The starting design was a nanobody modelled against a DUF3168 domain-containing protein from Paracoccus, where it sat mainly on strands and reached into adjoining loops. Residues are numbered sequentially along each chain, not by an antibody scheme. The structures described here were computed, as was every judgment about binding, and none was measured in an experiment.

Target sequence: MLEPSLALQTAVGDALAASPAVTAHVAPERIRAGSIRPEFMPAILLPAGNVEILGRAASGQTVAEVSLILHLWAVQDSSDVAQEIAGAVLAVLMDAPPAAGFWFDEWDRPSLAWVPDPDPAQSHSHAAIKLRAVIRWRAI

Starting nanobody: DVQLQASGGGSVQAGGSLRLSCVASQNLDSFSSLGWYRQVPGSQRERVALIISGDIFYAGSVEGRFTISRDNAKNSIYLQMNNLKPEDSAVYYCRAFRGGAYWGQGTQVTVSS

Predicted starting complex, target first:
């Protein structure tokens, strides 16, 4: 049986890593799973998502609602680089990413909030980007 | 360009019933999903019921008590709410989806014990 949050994380991560606008700022190896503050910045972190199985469609496919919070971290300086990365990420995620082995019934437009850094000595920028989808797949 | 007008909210005692209505400005078949959500102040908006390509899904907390339906001739979506409980009190929003979400303005449901 497909695990829906990993499937969505993978599709999102792959779409971001395939974007030249994103990878101009964020090395592909820094677009990864995890919710821990990254050692190296800039980075994009995709922690485990929330999954709710909605049921089974008449076709026999399983349908689930999946929510993820994508975390963007960057060094805050005078260059506005965090905002440039955020714009590139939002541009990719305005539309559902390509999917393998599952289908999107819904893809919500992302929402972004800038999060104050609890360690002010570090001068870092942190954005939380909320993603929500309804996906379906056939469990064999 | 897409307008959703929700109505039918009100006050009712526990065990009572209400029927919510939502009129869309466009043909309902133009949307890939239709649904009802609700929100209590200070909480996130939660899914109550969805219609996706003829399939209907309910939140577990309302299954068996609530029924979503549609009338294409009236461009209307309904939520029949039976055996209402105080925890069902919320602002109810209709939602239509086509490449993104369109929301109604909300209608208040208040269930007193």
């Amino acid at each position: 049986m497909l695990e829906p949050s990993l499937a969505l994380q993978t599709a999102v991560g792959d779409a971001l890593a395939a974007s030249p606008a994103v990878t101009a700022h964020v090395a592909p190896e820094r677009i990864r799973a995890g919710s821990i503050r990254p050692e190296f910045m800039p980075a994009i972190l995709l922690p485990a998502g929330n999954v709710e199985i909605l049921g089974r469609a008449a076709s026999g496919q399983t349908v689930a609602e999946v929510s993820l919070i994508l975390h963007l971290w960057a060094v805050q300086d005078s260059s506005d680089v965090a905002q440039e990365i955020a714009g590139a990420v939002l541009a990719v995620l305005m539309d559902a990413p390509p999917a393998a082995g599952f289908w999107f019934d819904e893809w919500d437009r992302p929402s972004l909030a800038w999060v104050p850094d609890p360690d002010p000595a570090q001068s870092h920028s942190h954005a939380a980007i909320k993603l929500r989808a309804v996906i379906r797949w056939r469990a064999i | 360009d897409v307008q959703l007008q929700a109505s039918g909210g009100g006050s009712v005692q526990a065990g009572g019933s209400l029927r919510l209505s939502c009129v869309a400005s466009q043909n309902l078949d133009s949307f890939s999903s239709l649904g009802w959500y609700r929100q209590v102040p200070g909480s996130q908006r939660e899914r109550v019921a969805l219609i996706i390509s003829g399939d209907i899904f309910y939140a577990g907390s309302v299954e068996g008590r609530f029924t979503i339906s549609r009338d294409n001739a009236k461009n209307s979506i309904y939520l029949q709410m039976n055996n209402l409980k105080p925890e069902d009190s919320a602002v109810y929003y209709c939602r239509a989806f086509r490449g993104g979400a369109y929301w109604g303005q909300g209608t208040q449901v208040t269930v007193s014990s």

On one side of the site, CDR2 lay across a largely uncharged patch. The binder's Phe57 rested on target Leu54, Gly55 and Val63, while its Asp55 lay against target Ala57 and hydrogen bonded to the backbone of Ala58. The other side was acidic. There the binder's Ile52 touched target Asp105, its Ser33 in CDR1 hydrogen bonded to Glu106, and in CDR3 its Phe97 covered Glu106 and Trp107. The binder's Arg95 formed salt bridges with target Glu106 and Asp108, but also stood near the like charge of Arg132. From the framework, Tyr37 hydrogen bonded to target Arg132, and Arg47 paired with target Glu52 and Glu65.

The first candidate combined D55V in CDR2 with G99E in CDR3 and came out behind the starting design in the prediction. It had no reliable pose, so its contacts could not be read. Valine lacks the polar side chain that the binder's Asp55 had offered to the backbone of target Ala58. Glutamate put bulk and charge where Gly99 had only grazed target Arg109. Either replacement could have been responsible, and neither was kept.

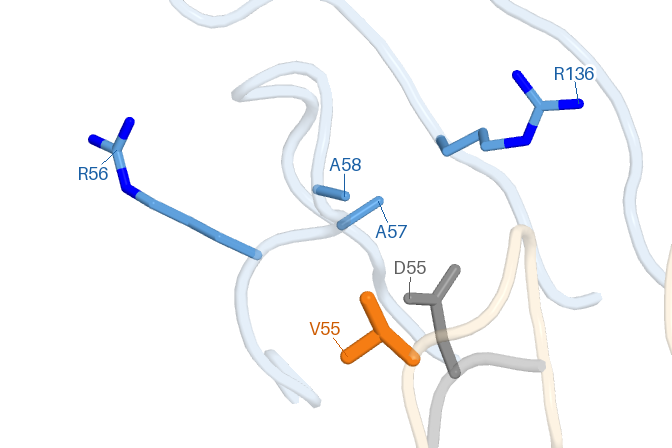
The D55V replacement near target Arg56, Ala57, Ala58 and Arg136, with the old side chain in gray, the new one in orange and target residues in blue. Each close-up shows one of several predicted models, with close polar atoms joined by dashes; the text goes by what most predictions agree on, which may be fewer bonds.

With F57Y in CDR2, computed binding went down. The tyrosine lay on target Leu54, Gly55 and Val63 just as the phenylalanine had, and elsewhere the binder's Arg95 gained packing against target Glu106. These contacts did not explain the decline. Possibly the added hydroxyl, which found no hydrogen bond to the target, was costly to bring onto a nonpolar surface. The starting design remained the incumbent.

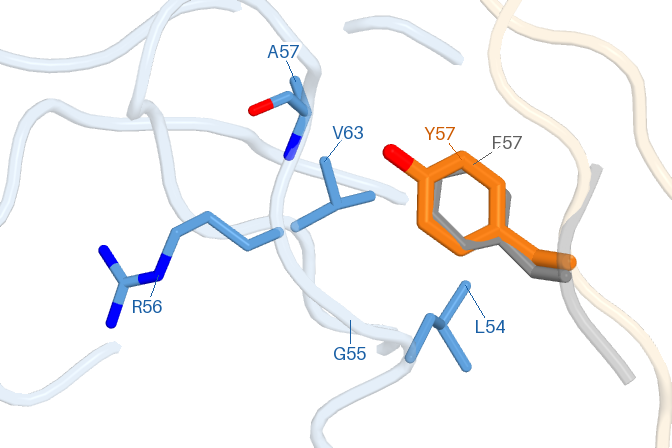
F57Y beside target Leu54, Gly55, Arg56, Ala57 and Val63.

I52E, also in CDR2, was expected to reduce affinity sharply. The binder's isoleucine had leaned on target Asp105, and with glutamate in its place the complex could not be modelled with confidence. A carboxylate there would face both Asp105 and the neighboring Glu106, so repulsion was a likely cause, along with the loss of a hydrophobic side chain. Ile52 stayed.

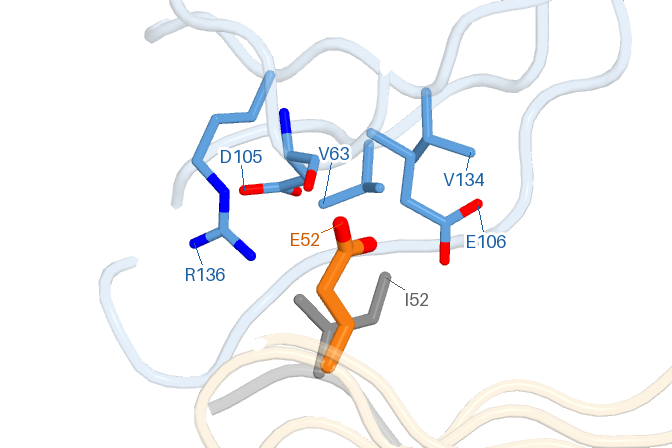
I52E, laid onto the earlier design's pose, near target Val63, Asp105, Glu106, Val134 and Arg136.

The CDR1 replacement D29S was computed to be favorable, and this candidate became the incumbent. Neither aspartate nor serine made a lasting contact with the target, so the interface offered no direct explanation. Any effect on the shape of the loop or on the binder's overall charge remained conjecture.

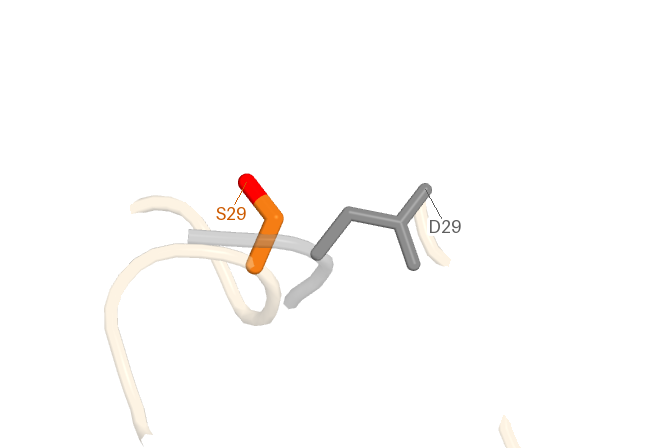
D29S on the binder, with no target residue close enough to be drawn.

S33K, further along CDR1, fell far behind the incumbent in the prediction. The binder's serine had hydrogen bonded to target Glu106, whereas the lysine candidate settled into no dependable pose. A positive charge might seem a natural partner for that glutamate, but lysine is much longer than serine and probably could not fit where a small hydroxyl already reached. It was dropped.

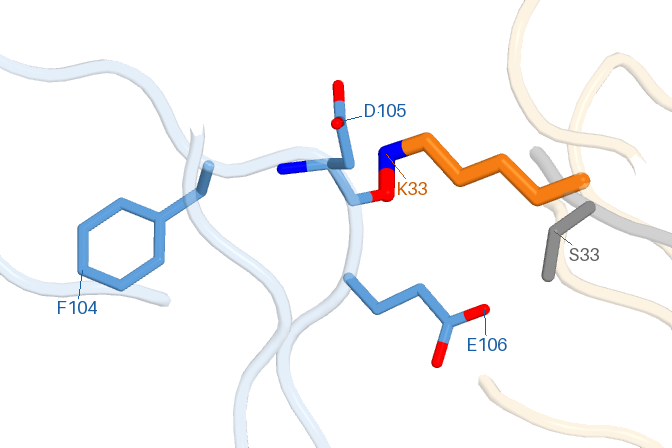
S33K next to target Phe104, Asp105 and Glu106.

Pairing S53W with D55Y in CDR2 was computed to be strongly unfavorable. In the incumbent, the binder's Ser53 hydrogen bonded to target Asp105, and its Asp55 made a salt bridge with target Arg136 in addition to its contacts with Ala57 and Ala58. The candidate could not be placed reliably. Large rings may have crowded this edge of the interface while removing well-matched polar groups, although the blame could not be divided between them. Both original residues were retained.

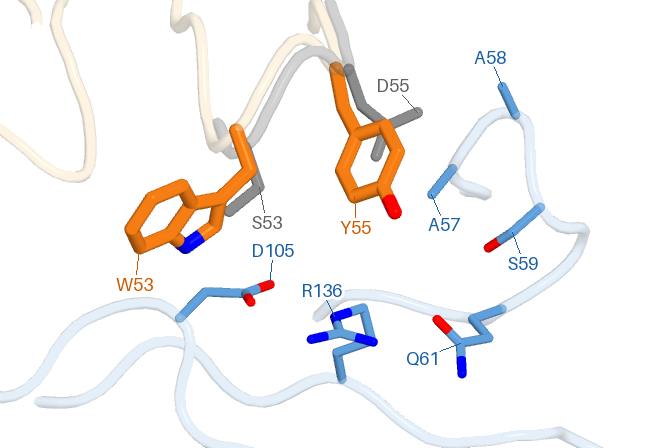
S53W and D55Y among target Ala57, Ala58, Ser59, Gln61, Asp105 and Arg136.

F97W in CDR3 was expected to enhance affinity. The binder's phenylalanine had been lying against target Glu106, Trp107 and Asp108. Tryptophan kept the packing on Glu106 and Trp107 and formed a hydrogen bond to Asp108. Its ring nitrogen can donate such a bond, which phenylalanine cannot, and that plausibly suited an acidic surface. Although the binder's Arg47 lost its salt bridge with target Glu65, the candidate took over as the incumbent, carrying Ser29 and Trp97.

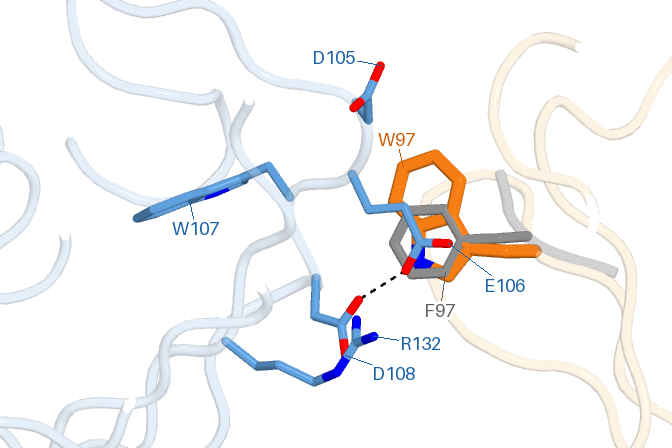
F97W with target Asp105, Glu106, Trp107, Asp108 and Arg132.

Computed binding dropped steeply with F57D. In the incumbent, the binder's Phe57 spread across the target strand from Leu54 to Ala57 and onto Val63, while the aspartate candidate had no trustworthy pose. A short, charged side chain would cover little of that surface and would shed water with little in return, which probably accounted for the loss. Phenylalanine was kept.

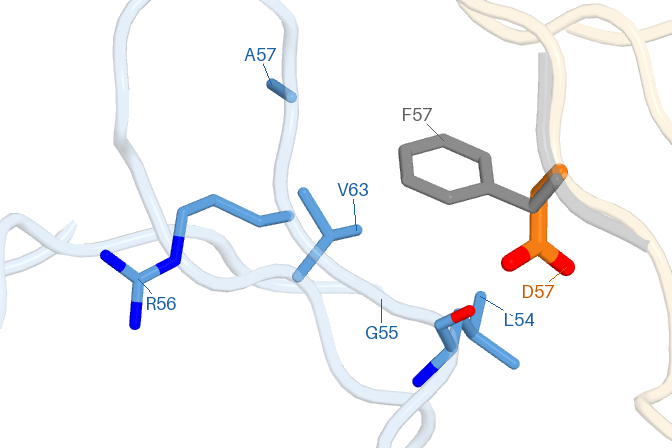
F57D, superimposed on the earlier design's pose, by target Leu54, Gly55, Arg56, Ala57 and Val63.

The next candidate joined S29D and L34V in CDR1 with W97R in CDR3, and it came out ahead in the prediction. Binder positions 29 and 34 had no persistent target contact before or after. Arg97 gave up tryptophan's packing on target Trp107, lay instead along Glu106 and Arg132, and formed salt bridges with Glu106 and Asp108. Those acids may have offset the like charge of target Arg132.

CDR1 also engaged target Glu106 differently: Ser32 gained a hydrogen bond and packing, while Ser33 traded its packing for a backbone hydrogen bond. The binder's Arg95 lost its salt bridge to that glutamate, and its Ile52 lost touch with target Val134. Arg97 was the most visible change, but the gain belonged to the set as a whole. The new incumbent carried Val34 and Arg97, with position 29 back to aspartate.

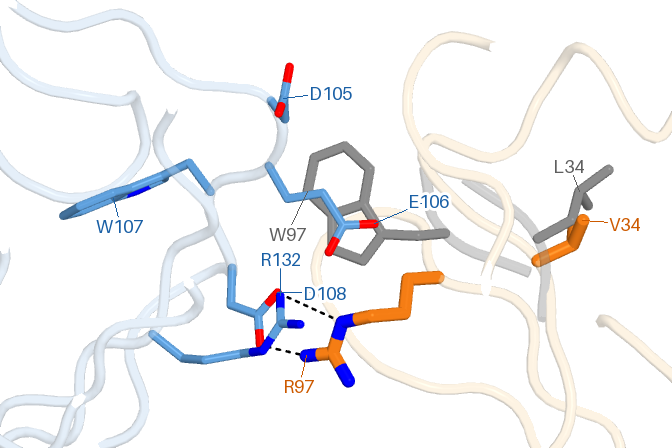
W97R and L34V, shown with target Asp105, Glu106, Trp107, Asp108 and Arg132.

R97P was expected to reduce affinity greatly. Where the binder's arginine had paired with target Glu106 and Asp108, proline hardly reached them. Ser32 lost its hold on Glu106, and the backbone hydrogen bond from Ser33 disappeared too. A new salt bridge from the binder's Asp1 to target Arg109 did not compensate, nor did packing by its Ser33 on Glu106 and its Leu50 on Leu54. Proline has no charge or hydrogen bond donor and restricts the backbone, so it may have both vacated the acidic patch and distorted CDR3. Arg97 stayed.

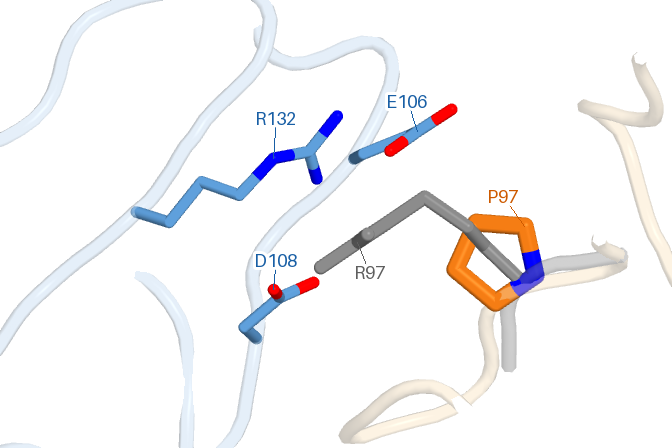
R97P near target Glu106, Asp108 and Arg132.

Together, I52V and F57R in CDR2 were computed to be highly unfavorable. No credible pose emerged. Valine shortened the binder side chain that had touched target Asp105, and arginine put a flexible, charged group where a ring had covered target Leu54 through Ala57 and Val63. This candidate alone could not separate the two effects, and the incumbent stood.

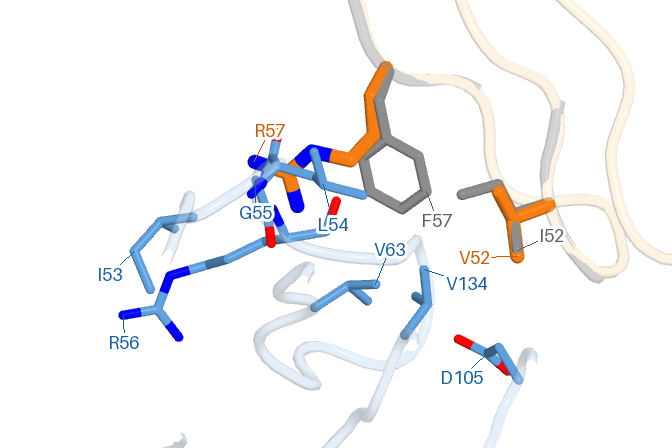
I52V and F57R, laid onto the earlier design's pose, near target Leu54, Gly55, Arg56, Val63, Asp105 and Val134.

Y102F in CDR3 left computed binding essentially unchanged. Neither ring kept up a contact with the target, consistent with the hydroxyl contributing little to the interface. The incumbent retained Tyr102.

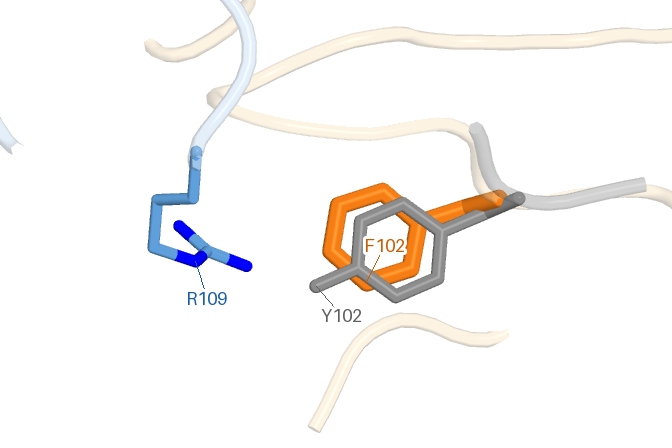
Y102F shown with target Arg109.

A candidate with F57Y in CDR2 plus R97Y and G100Y in CDR3 was expected to reduce affinity. The pose shifted. The binder's Tyr57 still covered target Leu54, Gly55 and Val63, but no longer Arg56 and Ala57. Tyr97 lay on target Asp105, Glu106 and Trp107 without the arginine's salt bridges. Tyr100 packed against and hydrogen bonded to target Arg109, whereas glycine had only brushed Asp108.

Elsewhere, the binder's Tyr37 gained hydrogen bonds to target Glu106 and Arg132, and its Ser33 gained packing on Glu106. However, Glu106 lost its contacts with Ser32 and with the backbone of Ser33. The new interactions apparently did not repay the lost ones. F57Y had already been unfavorable alone, but the individual costs here were unresolved, and none of these tyrosines was adopted.

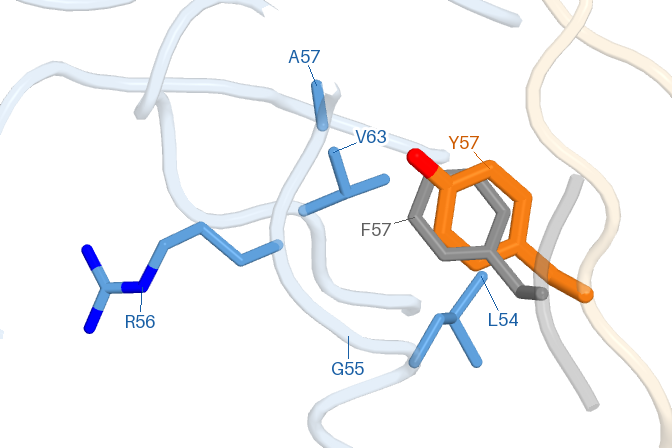
F57Y against target Leu54, Gly55, Arg56, Ala57 and Val63.

Computed binding went up with R95Q and R98N, both in CDR3. By then the binder's Arg95 had no salt bridge left and simply stood near target Arg132. Glutamine made no steady contact but removed that like charge. Arg98 had only skimmed target Arg109, whereas Asn98 hydrogen bonded to it through the backbone. The binder's Arg47 regained its salt bridge with target Glu65, though it now lay near Arg132, and its Ile52 added packing on target Glu106. Removing positive charges near target arginines was a reasonable explanation, but neither replacement was tested alone. Both passed into the new incumbent.

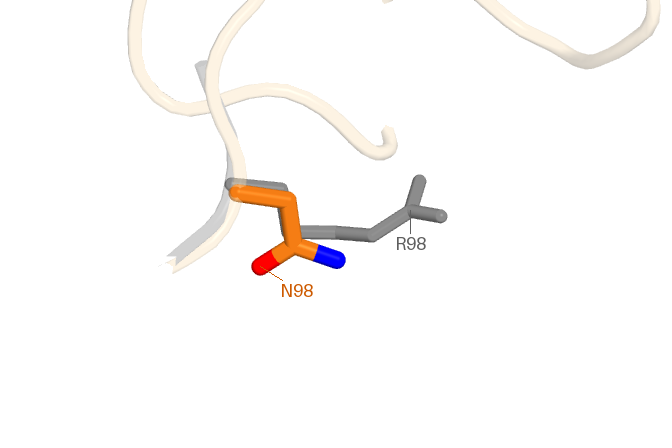
R98N on the binder, with no target residue near enough to appear.

F57R on its own finished far behind the incumbent in the prediction. The binder's ring was again removed from target Leu54 through Ala57 and Val63, and again no reliable pose was found. Arginine was therefore damaging here even without I52V. Since aspartate had fared similarly, the patch seemed to need a nonpolar face and to tolerate neither sign of charge. Phe57 was retained.

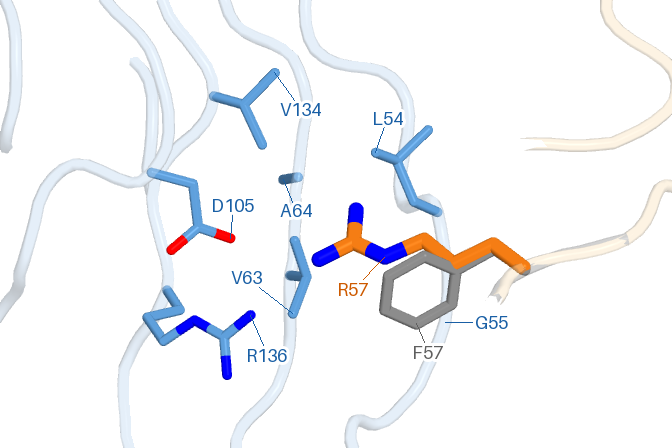
F57R, superimposed on the earlier design's pose, near target Leu54, Gly55, Val63, Asp105, Val134 and Arg136.

The best design overall was the incumbent that emerged from R95Q and R98N. It differed from the start by L34V, R95Q, F97R and R98N, came out far ahead of it in the prediction, and had a confidently modelled interface.

Final nanobody: DVQLQASGGGSVQAGGSLRLSCVASQNLDSFSSVGWYRQVPGSQRERVALIISGDIFYAGSVEGRFTISRDNAKNSIYLQMNNLKPEDSAVYYCQARNGGAYWGQGTQVTVSS

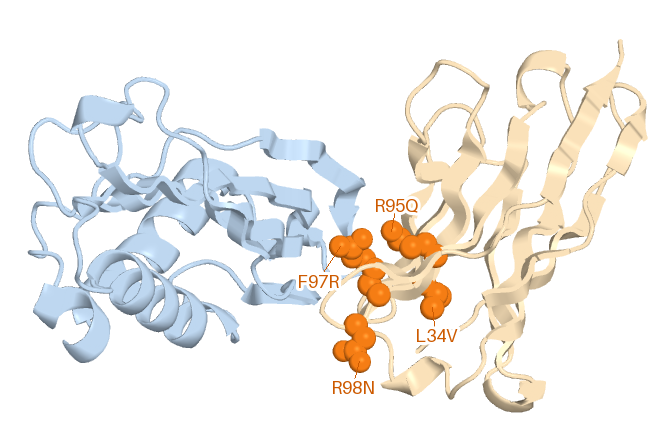
The whole final complex, with the target in pale blue, the binder in pale orange and the side chains that differ from the start as orange spheres.

The predictions favored a binder that met each part of this site with different chemistry. Over target Leu54 through Ala57 and Val63, they preferred phenylalanine at binder position 57, with Ile52 nearby on target Asp105, Glu106 and Val134. Around the acidic residues they favored small hydrogen bond donors: binder Ser32 and Ser33 for target Glu106, and Ser53 for Asp105. Position 97 did well with a side chain able to donate to target Asp108, first tryptophan and then, in the best design, an arginine that also paired with Glu106. That design kept binder Asp55 against target Ala58 and Arg136, and Arg47 against target Glu52 and Glu65. It had neutral residues at binder positions 95 and 98, and reached target Arg109 through the backbones of Asn98 and Gly99.

On the binder, the predictions argued against a charge or an added hydroxyl at position 57, glutamate at 52, lysine at 33 and proline at 97. With less certainty, because those replacements came in combinations, they also discouraged bulky rings at 53 and 55, giving up Asp55, and leaving unpaired positive charges beside the target's Arg109 and Arg132.